Substitutions in a minibinder against a molybdate transport ATPase

The target was the ATPase component of an ABC-type molybdate transport system from Echinicola, possibly a single domain of it.

Target sequence: MNKFTGHIKDINSSDQMSLVTIQLQGDVAIQSLVIDTPTTAPYLQKGSPIEVLFKETEVLIGTSVPKNWSIENNIAGHIVAIKPGKLLSRLRIETASGVLVALISTESLTSLALALDMAVVAAIKTNEVMLSPL

Starting binder sequence: DQVERERYDAQMGVREVMIGVILAARENGYNAPGRIDRLRDEAYALAASITDPGQLQRVQAKIAAKVDQAFRDIANGNTSGDQ

The two are predicted to dock like this:
């Protein structure tokens, strides 16, 4: 489980849902889709401290930010560790907000020629990010 | 660790079902009430895995509030907010 602490930077609410932007360390932002609104949830205010959580299996890895793609969260970093397996490989990505972990297919690791120190982008859908009030 | 994963799965599952409730009310199709009732029951079943009593109560209250609003939206024919 990836877990980061930050604060709410922006809230865009409609249809009893909110798209929340969380400011992490190192000028990194992440968005989460929640069914809370500022009128229904006291934590949902700009500046509120918050924790974000997402699964290692929900992290996509690319060599650049995809164009013409519906993934809103794209976090730049570089590979600092690779634990290869037969079918699944775990990557540790150093980002400006700390270490992010991705569990990807070993076939993808090979086809993308991913290696230590390589610059990559970690992509996560807003629907896979959970907010946990502090 | 296992507890945190279970909490994540339960809350993210309930959120996904409640998005379905919100969209079903917006569409207001032929059997929107029946679809919303089924989604409510699914959401409560997902919430049942939450072990913290305070958290369970908050999630159940959120389910009830979203379902109540969905039925009000259907009754009023309110689809405003579409832009």
């Amino acid at each position: 489980m990836n877990k980061f602490t930050g604060h709410i930077k922006d809230i865009n609410s409609s249809d009893q849902m909110s798209l929340v932007t969380i400011q992490l360390q190192g000028d990194v932002a992440i968005q989460s889709l929640v069914i809370d609104t500022p009128t229904t949830a006291p934590y949902l205010q700009k500046g509120s401290p918050i924790e974000v959580l997402f699964k290692e299996t929900e992290v996509l890895i690319g060599t650049s930010v995809p164009k013409n793609w519906s993934i809103e969260n794209n976090i730049a970093g570089h590979i600092v560790a690779i634990k290869p397996g037969k079918l699944l490989s775990r990557l540790r990505i150093e980002t400006a907000s700390g270490v992010l972990v991705a569990l990807i297919s070993t076939e993808s690791l090979t086809s993308l020629a991913l290696a230590l120190d390589m610059a990559v982008v970690a992509a996560i859908k807003t629907n896979e990010v959970m907010l946990s009030p502090l | 660790d296992q507890v945190e994963r279970e909490r994540y799965d339960a809350q993210m599952g309930v959120r996904e079902v409640m998005i379905g409730v919100i969209l079903a009310a917006r569409e207001n199709g032929y059997n929107a009430p029946g679809r919303i009732d089924r989604l409510r029951d699914e959401a409560y079943a997902l919430a049942a895995s939450i072990t913290d009593p305070g958290q369970l109560q908050r999630v159940q209250a959120k389910i009830a509030a979203k379902v109540d609003q969905a039925f009000r939206d259907i009754a009023n024919g309110n689809t405003s907010g579409d832009q």

All structures and binding outcomes described here were computed, and none came from experiment.

Step 1 introduced Arg5→Gln + Tyr8→Leu, and the binder was predicted to bind worse than the starting design. Binder Tyr8 had lain against target Met1, Leu53, Phe54, Lys55 and Met130 and hydrogen-bonded to the Glu128 backbone. Leucine, smaller and without a hydroxyl, kept only Met1 and Leu53. Position 5 grazed the target in either form, making tyrosine the likelier loss, although the substitutions were not separated.

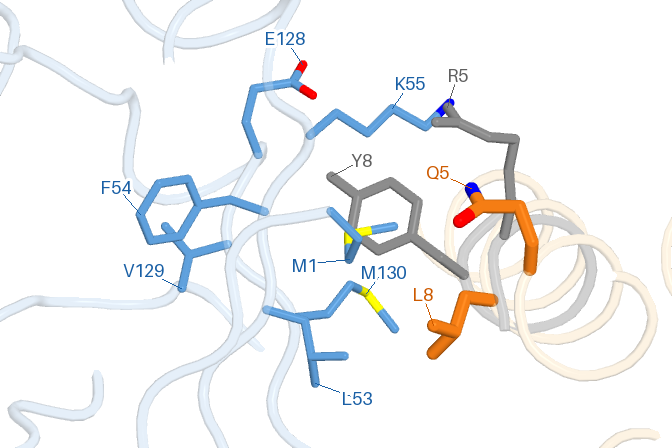
Tyr8→Leu + Arg5→Gln near target Met1, Leu53, Lys55 and Met130, with old side chains gray, new ones orange and target residues blue. In every panel, a dashed line is a polar contact in that particular model; the description keeps to bonds found in a majority of the models.

Step 2, Glu4→Trp + Lys62→Gln, gave a predicted improvement. On the binder's first helix, Trp4 gave up a salt bridge to target Lys3 but spread its broad ring across Lys3, Glu51 and Leu53. On the third helix, Gln62 stayed against target Ile35 and replaced a salt bridge to Asp36 with a hydrogen bond. Both substitutions were carried forward in what became the best design so far.

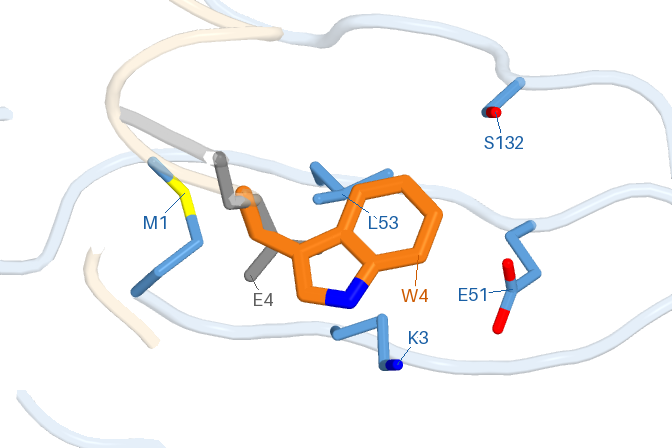
Glu4→Trp beside target Lys3, Glu51 and Leu53.

For Met12→Phe + Arg15→Gln in step 3, the computed result was much poorer binding. In the first helix, Met12 had rested on target Glu128 and Met130. Phe12 left Glu128 and reached Met1, Leu53 and Lys55, in the patch used by binder Tyr8. Gln15 kept a hydrogen bond to the target Leu33 backbone but lost Ile35 and Asn127. This pair alone could not apportion the loss.

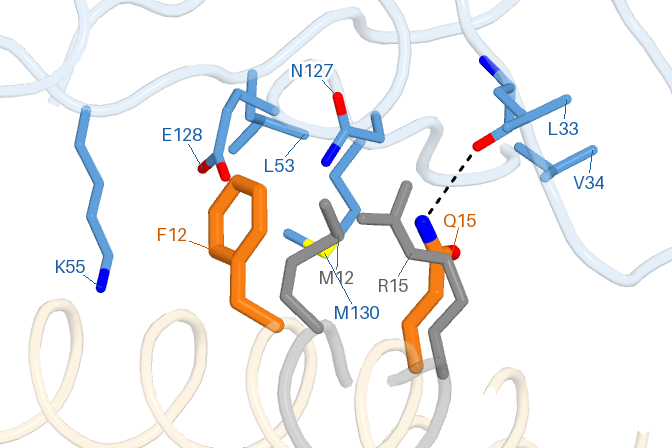
Met12→Phe + Arg15→Gln among target Leu33, Lys55, Asn127, Glu128 and Met130.

With Met12→Phe alone in step 4, the complex was expected to be much less stable. The ring again moved onto target Met1 and Lys55, while binder Tyr8 lost both, along with its hydrogen bond to the Glu128 backbone. A rigid aromatic side chain apparently competed with the tyrosine where flexible methionine had fitted beside it.

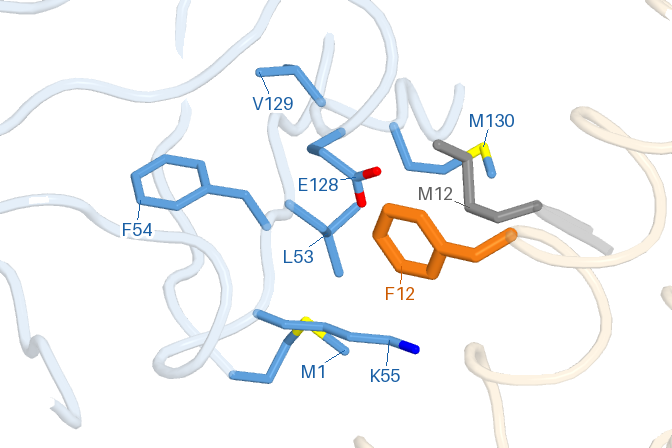
Met12→Phe beside target Met1, Lys55, Glu128 and Met130.

In step 5, the modelled interaction of the Arg7→Tyr variant lost strength against the best design so far. Arg7, in the first helix, had only brushed target Met130 in that design. Tyrosine settled onto it, but binder Gln11 lost its hydrogen bond to the target Leu131 backbone. The added nonpolar contact seemingly did not compensate for changes at this polar edge.

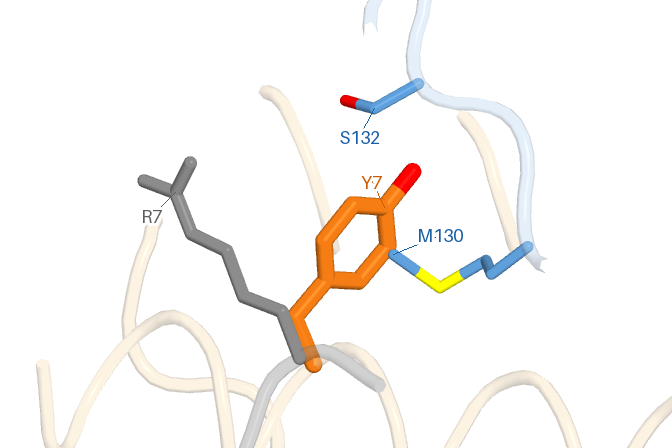
Arg7→Tyr beside target Met130 and Ser132.

Step 6 concerned Met12→Phe + Ala75→Glu, which was predicted to hurt binding greatly. Position 75, in the third helix, had no lasting target contact in either form. The binder shifted on the target, Phe12 again lay on target Lys55, and binder Tyr8 lost Lys55 and its hydrogen bonds to Glu128, much as with phenylalanine alone.

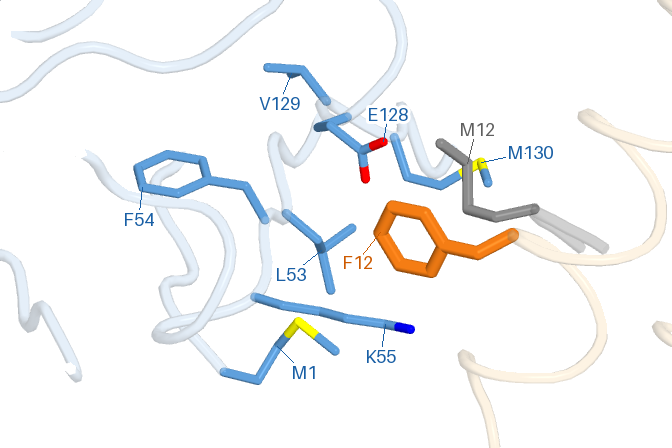
Met12→Phe with target Met1, Lys55, Glu128 and Met130.

With Glu16→Thr + Arg26→Val in place in step 7, the binder was expected to bind far worse. Position 16 made no persistent target contact before or after, and valine removed only a glancing contact with target Gln16. The contacts did not explain so large a loss. Both new residues are β-branched and may have suited the first helix poorly.

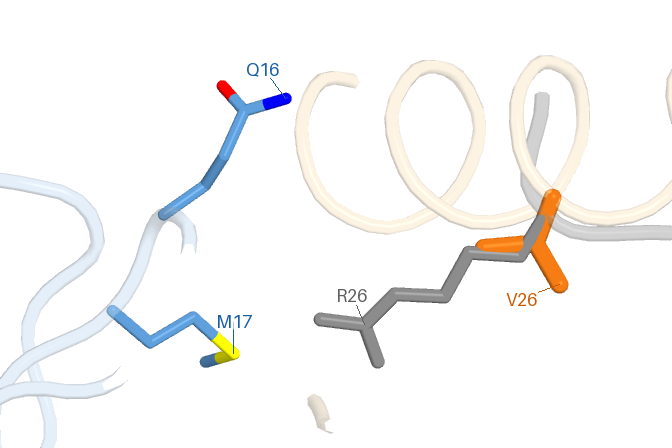
Arg26→Val near target Gln16 and Met17.

Step 8, Met12→Tyr, gave a large predicted impairment. Tyr12 retained target Glu128 and Met130, added Lys55 and hydrogen-bonded to the Glu128 backbone. Binder Tyr8, however, lost its packing and side-chain hydrogen bond with Glu128. As with phenylalanine, the new ring seemed to gain contacts at its neighbor's expense.

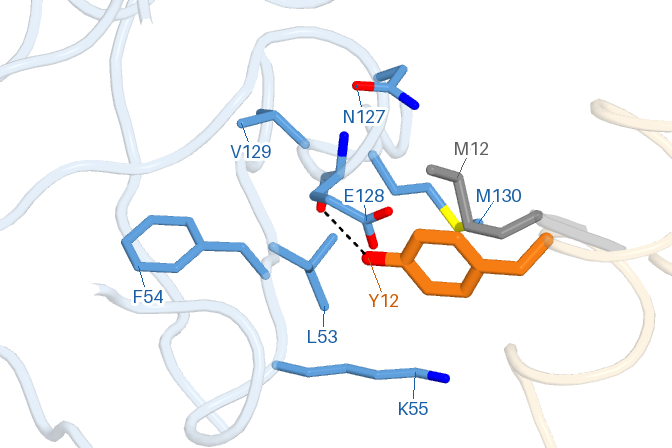
Met12→Tyr beside target Lys55, Glu128 and Met130.

For Arg58→Tyr in step 9, computed binding was essentially unaffected. Arg58, in the third helix, had leaned on target Pro133, whereas tyrosine lay against Asp36 and hydrogen-bonded to it. One peripheral contact apparently replaced another of similar value, and arginine was retained.

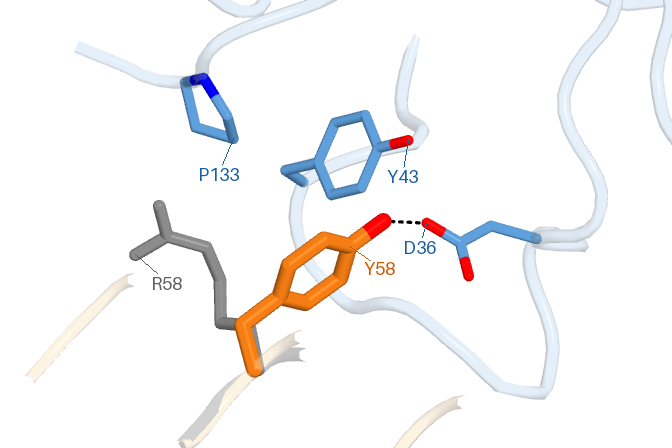
Arg58→Tyr with target Asp36, Tyr43 and Pro133.

With Met18→His in step 10, the complex was expected to be far less stable. Both side chains touched target Ile35 from the first helix, but with histidine the binder shifted and its Tyr8 lost hold of target Glu128. A short, polar ring was probably a poorer partner for isoleucine than a pliable hydrophobic chain.

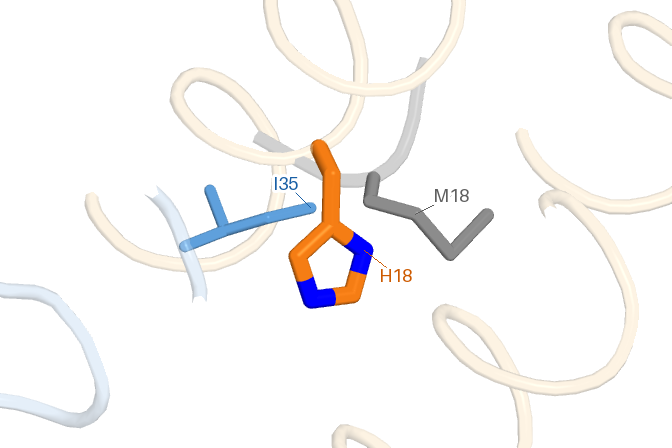
Met18→His beside target Ile35.

In step 11, the modelled interaction of the Arg26→Leu variant lost much of its strength. The light touch on target Gln16 disappeared, as did binder Gln11's hydrogen bond to the target Leu131 backbone. Leucine favors helices, so β-branching could not be a general explanation at position 26. Losing a positive charge near target Asp15 would fit both replacements, although the contacts did not establish this.

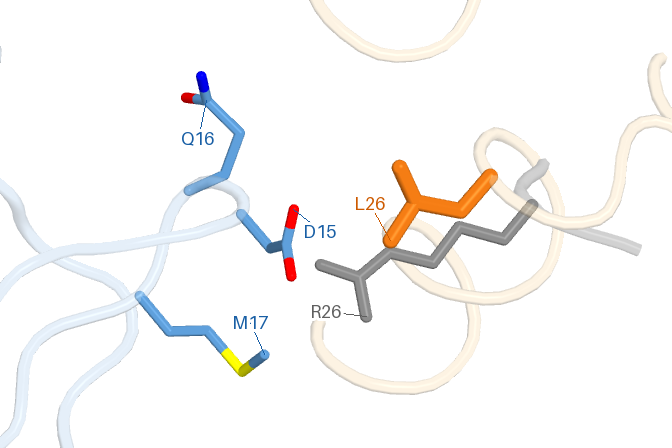
Arg26→Leu near target Asp15, Gln16 and Met17.

Step 12 concerned Glu16→Tyr, which was predicted to hurt binding. Neither side chain held a steady contact with the target. Elsewhere, binder Arg26 gained a salt bridge to target Asp15 and binder Gln69 met target Gln16, so the contacts left the decline unexplained.

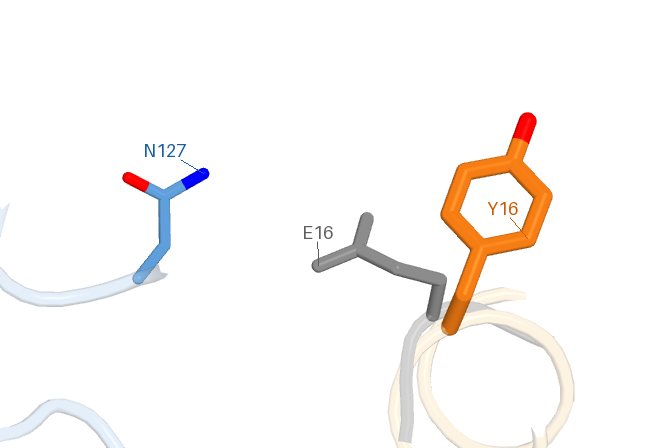
Glu16→Tyr near target Asn127.

With Arg15→Gln alone in step 13, the binder was expected to bind better. Arg15 had hydrogen-bonded to the backbones of target Leu33 and Asn127 and lain against Ile35 and Asn127. Gln15 kept the Leu33 bond and the Ile35 contact while releasing Asn127. A shorter, neutral amide may have met the target strand at less cost than a partly buried charge. The substitution was carried forward, and the result pointed to Phe12 as the liability in step 3.

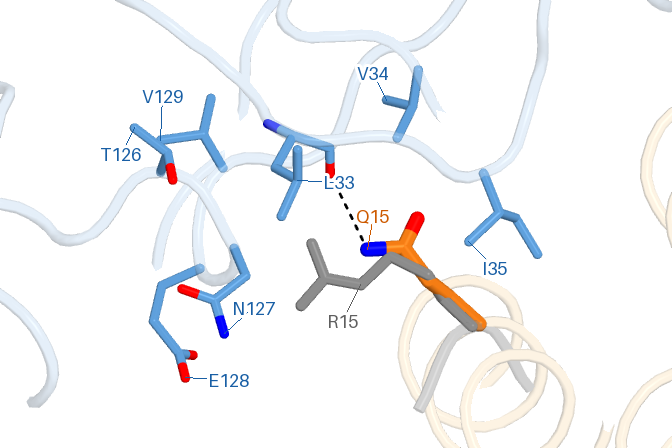
Arg15→Gln among target Leu33, Val34, Ile35 and Asn127.

Step 14, the reversion Gln62→Lys, gave a predicted impairment. Lysine kept target Ile35 and restored the salt bridge to Asp36, while binder Arg58 lost target Pro133. This comparison isolated position 62 and favored glutamine, perhaps because a neutral hydrogen-bond donor was easier to accommodate against the hydrophobic isoleucine.

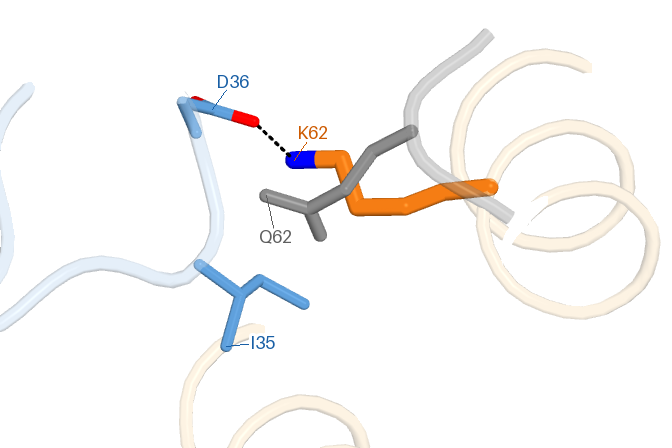
Gln62→Lys beside target Ile35 and Asp36.

For Trp4→Glu + Gln62→Glu in step 15, the computed result was much poorer binding. Glu4 regained its salt bridge to target Lys3 and still touched Leu53, but lacked tryptophan's broad surface. Glu62 stayed on target Ile35 and put a negative charge near Asp36 in place of a hydrogen bond. Repulsion and reduced packing could both have contributed.

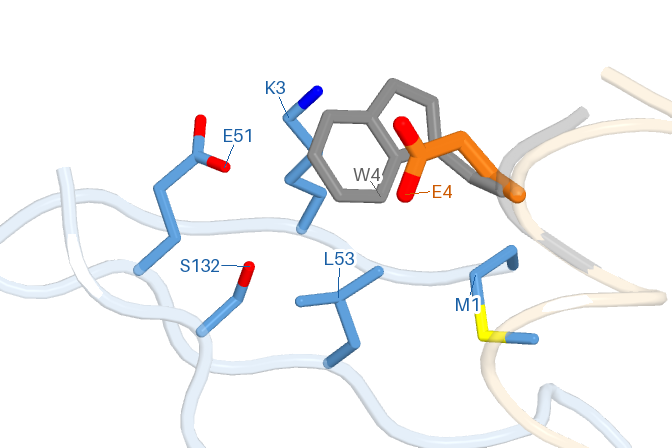
Trp4→Glu beside target Lys3, Glu51 and Leu53.

With Met12→Phe + Gly81→Asp in step 16, the complex was expected to be much less stable. Position 81, in the binder's terminal loop, stayed clear of the target. Phe12 once more exchanged target Glu128 for Met1 and Lys55, while binder Arg5 and Tyr8 lost Met1. This was consistent with the crowding inferred earlier.

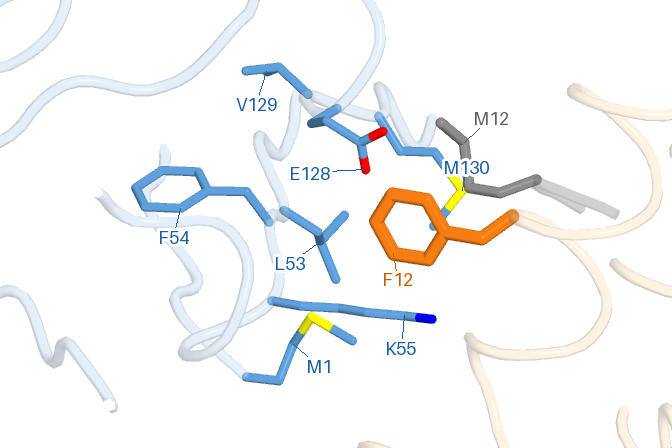
Met12→Phe among target Met1, Leu53, Lys55 and Met130.

In step 17, the modelled interaction of the Arg7→Gln variant weakened. In the best design so far, Arg7 hydrogen-bonded to target Ser132, whereas glutamine rested on Met130 instead. Tyrosine had also settled on Met130 without benefit, suggesting that arginine's long polar reach suited this position better.

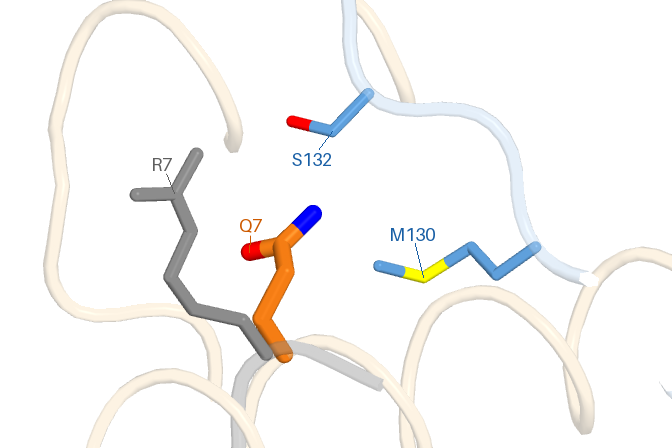
Arg7→Gln beside target Met130 and Ser132.

Step 18 concerned Ile74→Val, which was predicted to leave binding about the same. Neither residue engaged the target from this position in the third helix, and trimming a methyl group seemed to be tolerated. Isoleucine was retained.

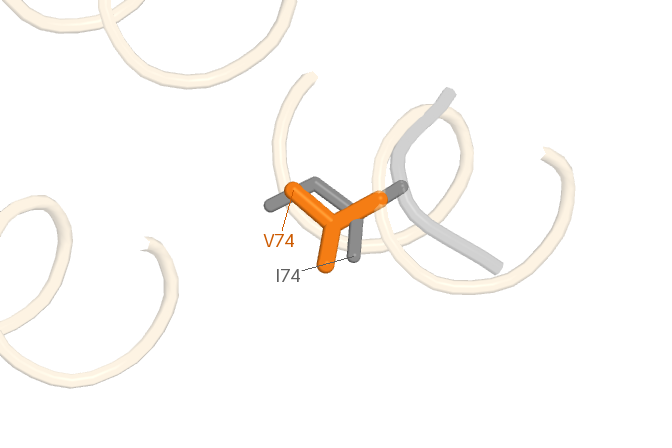
Ile74→Val, with no target residue close enough to be drawn.

With Tyr8→Leu + Arg72→Ala in place in step 19, the binder was expected to bind far worse. Leu8 touched target Met1, Phe54, Lys55 and Met130, but lost Leu53 and all interaction with Glu128, including the hydrogen bonds. Position 72 had no stable target contact either way. As in step 1, tyrosine was the likelier loss, although it was not replaced alone.

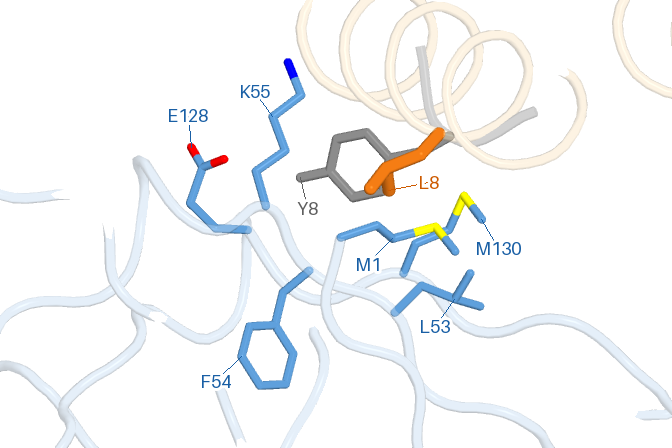
Tyr8→Leu among target Met1, Leu53, Lys55, Glu128 and Met130.

The best design overall was that of step 13, carrying Glu4→Trp + Arg15→Gln + Lys62→Gln. Its interface was modelled with confidence, and it was predicted to bind far better than the starting design.

Final binder sequence: DQVWRERYDAQMGVQEVMIGVILAARENGYNAPGRIDRLRDEAYALAASITDPGQLQRVQAQIAAKVDQAFRDIANGNTSGDQ

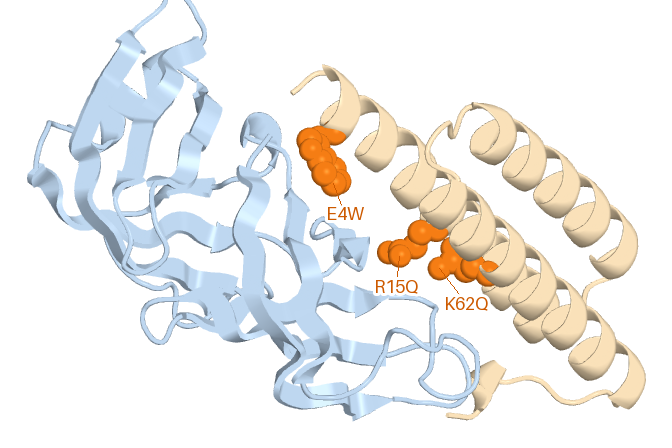
The final complex, with the target pale blue, the binder pale orange and side chains that differ from the start as orange spheres.

The predictions favored a first helix that covered the target patch formed by Met1, Leu53, Lys55, Glu128 and Met130. Binder Tyr8 was central, combining an aromatic face with hydrogen bonds to Glu128, and it was best partnered by flexible Met12. Trp4 extended the packing over target Lys3 and Leu53, although its benefit was never isolated. At the edges, the favored design had Arg7 reaching target Ser132, Asp9 paired with target Lys55, and Gln11 bonded to the target Leu131 backbone.

Around target Ile35, the predictions favored hydrophobic Met18 and neutral amides at binder positions 15 and 62, which bonded to the target Leu33 backbone and Asp36, respectively. Binder Lys66 and Asp73 also hydrogen-bonded to target Gln16, but were not varied. Positions 58 and 74 tolerated the changes tried, while Glu16 and Arg26 were best kept despite little direct contact. The predictions argued against aromatic rings at position 12, histidine at 18, nonpolar residues at 26 and lysine at 62, and less directly against leucine at 8 and a negative charge facing target Asp36. Added contacts or salt bridges were not in themselves a sign of better predicted binding, particularly when Tyr8 was disturbed.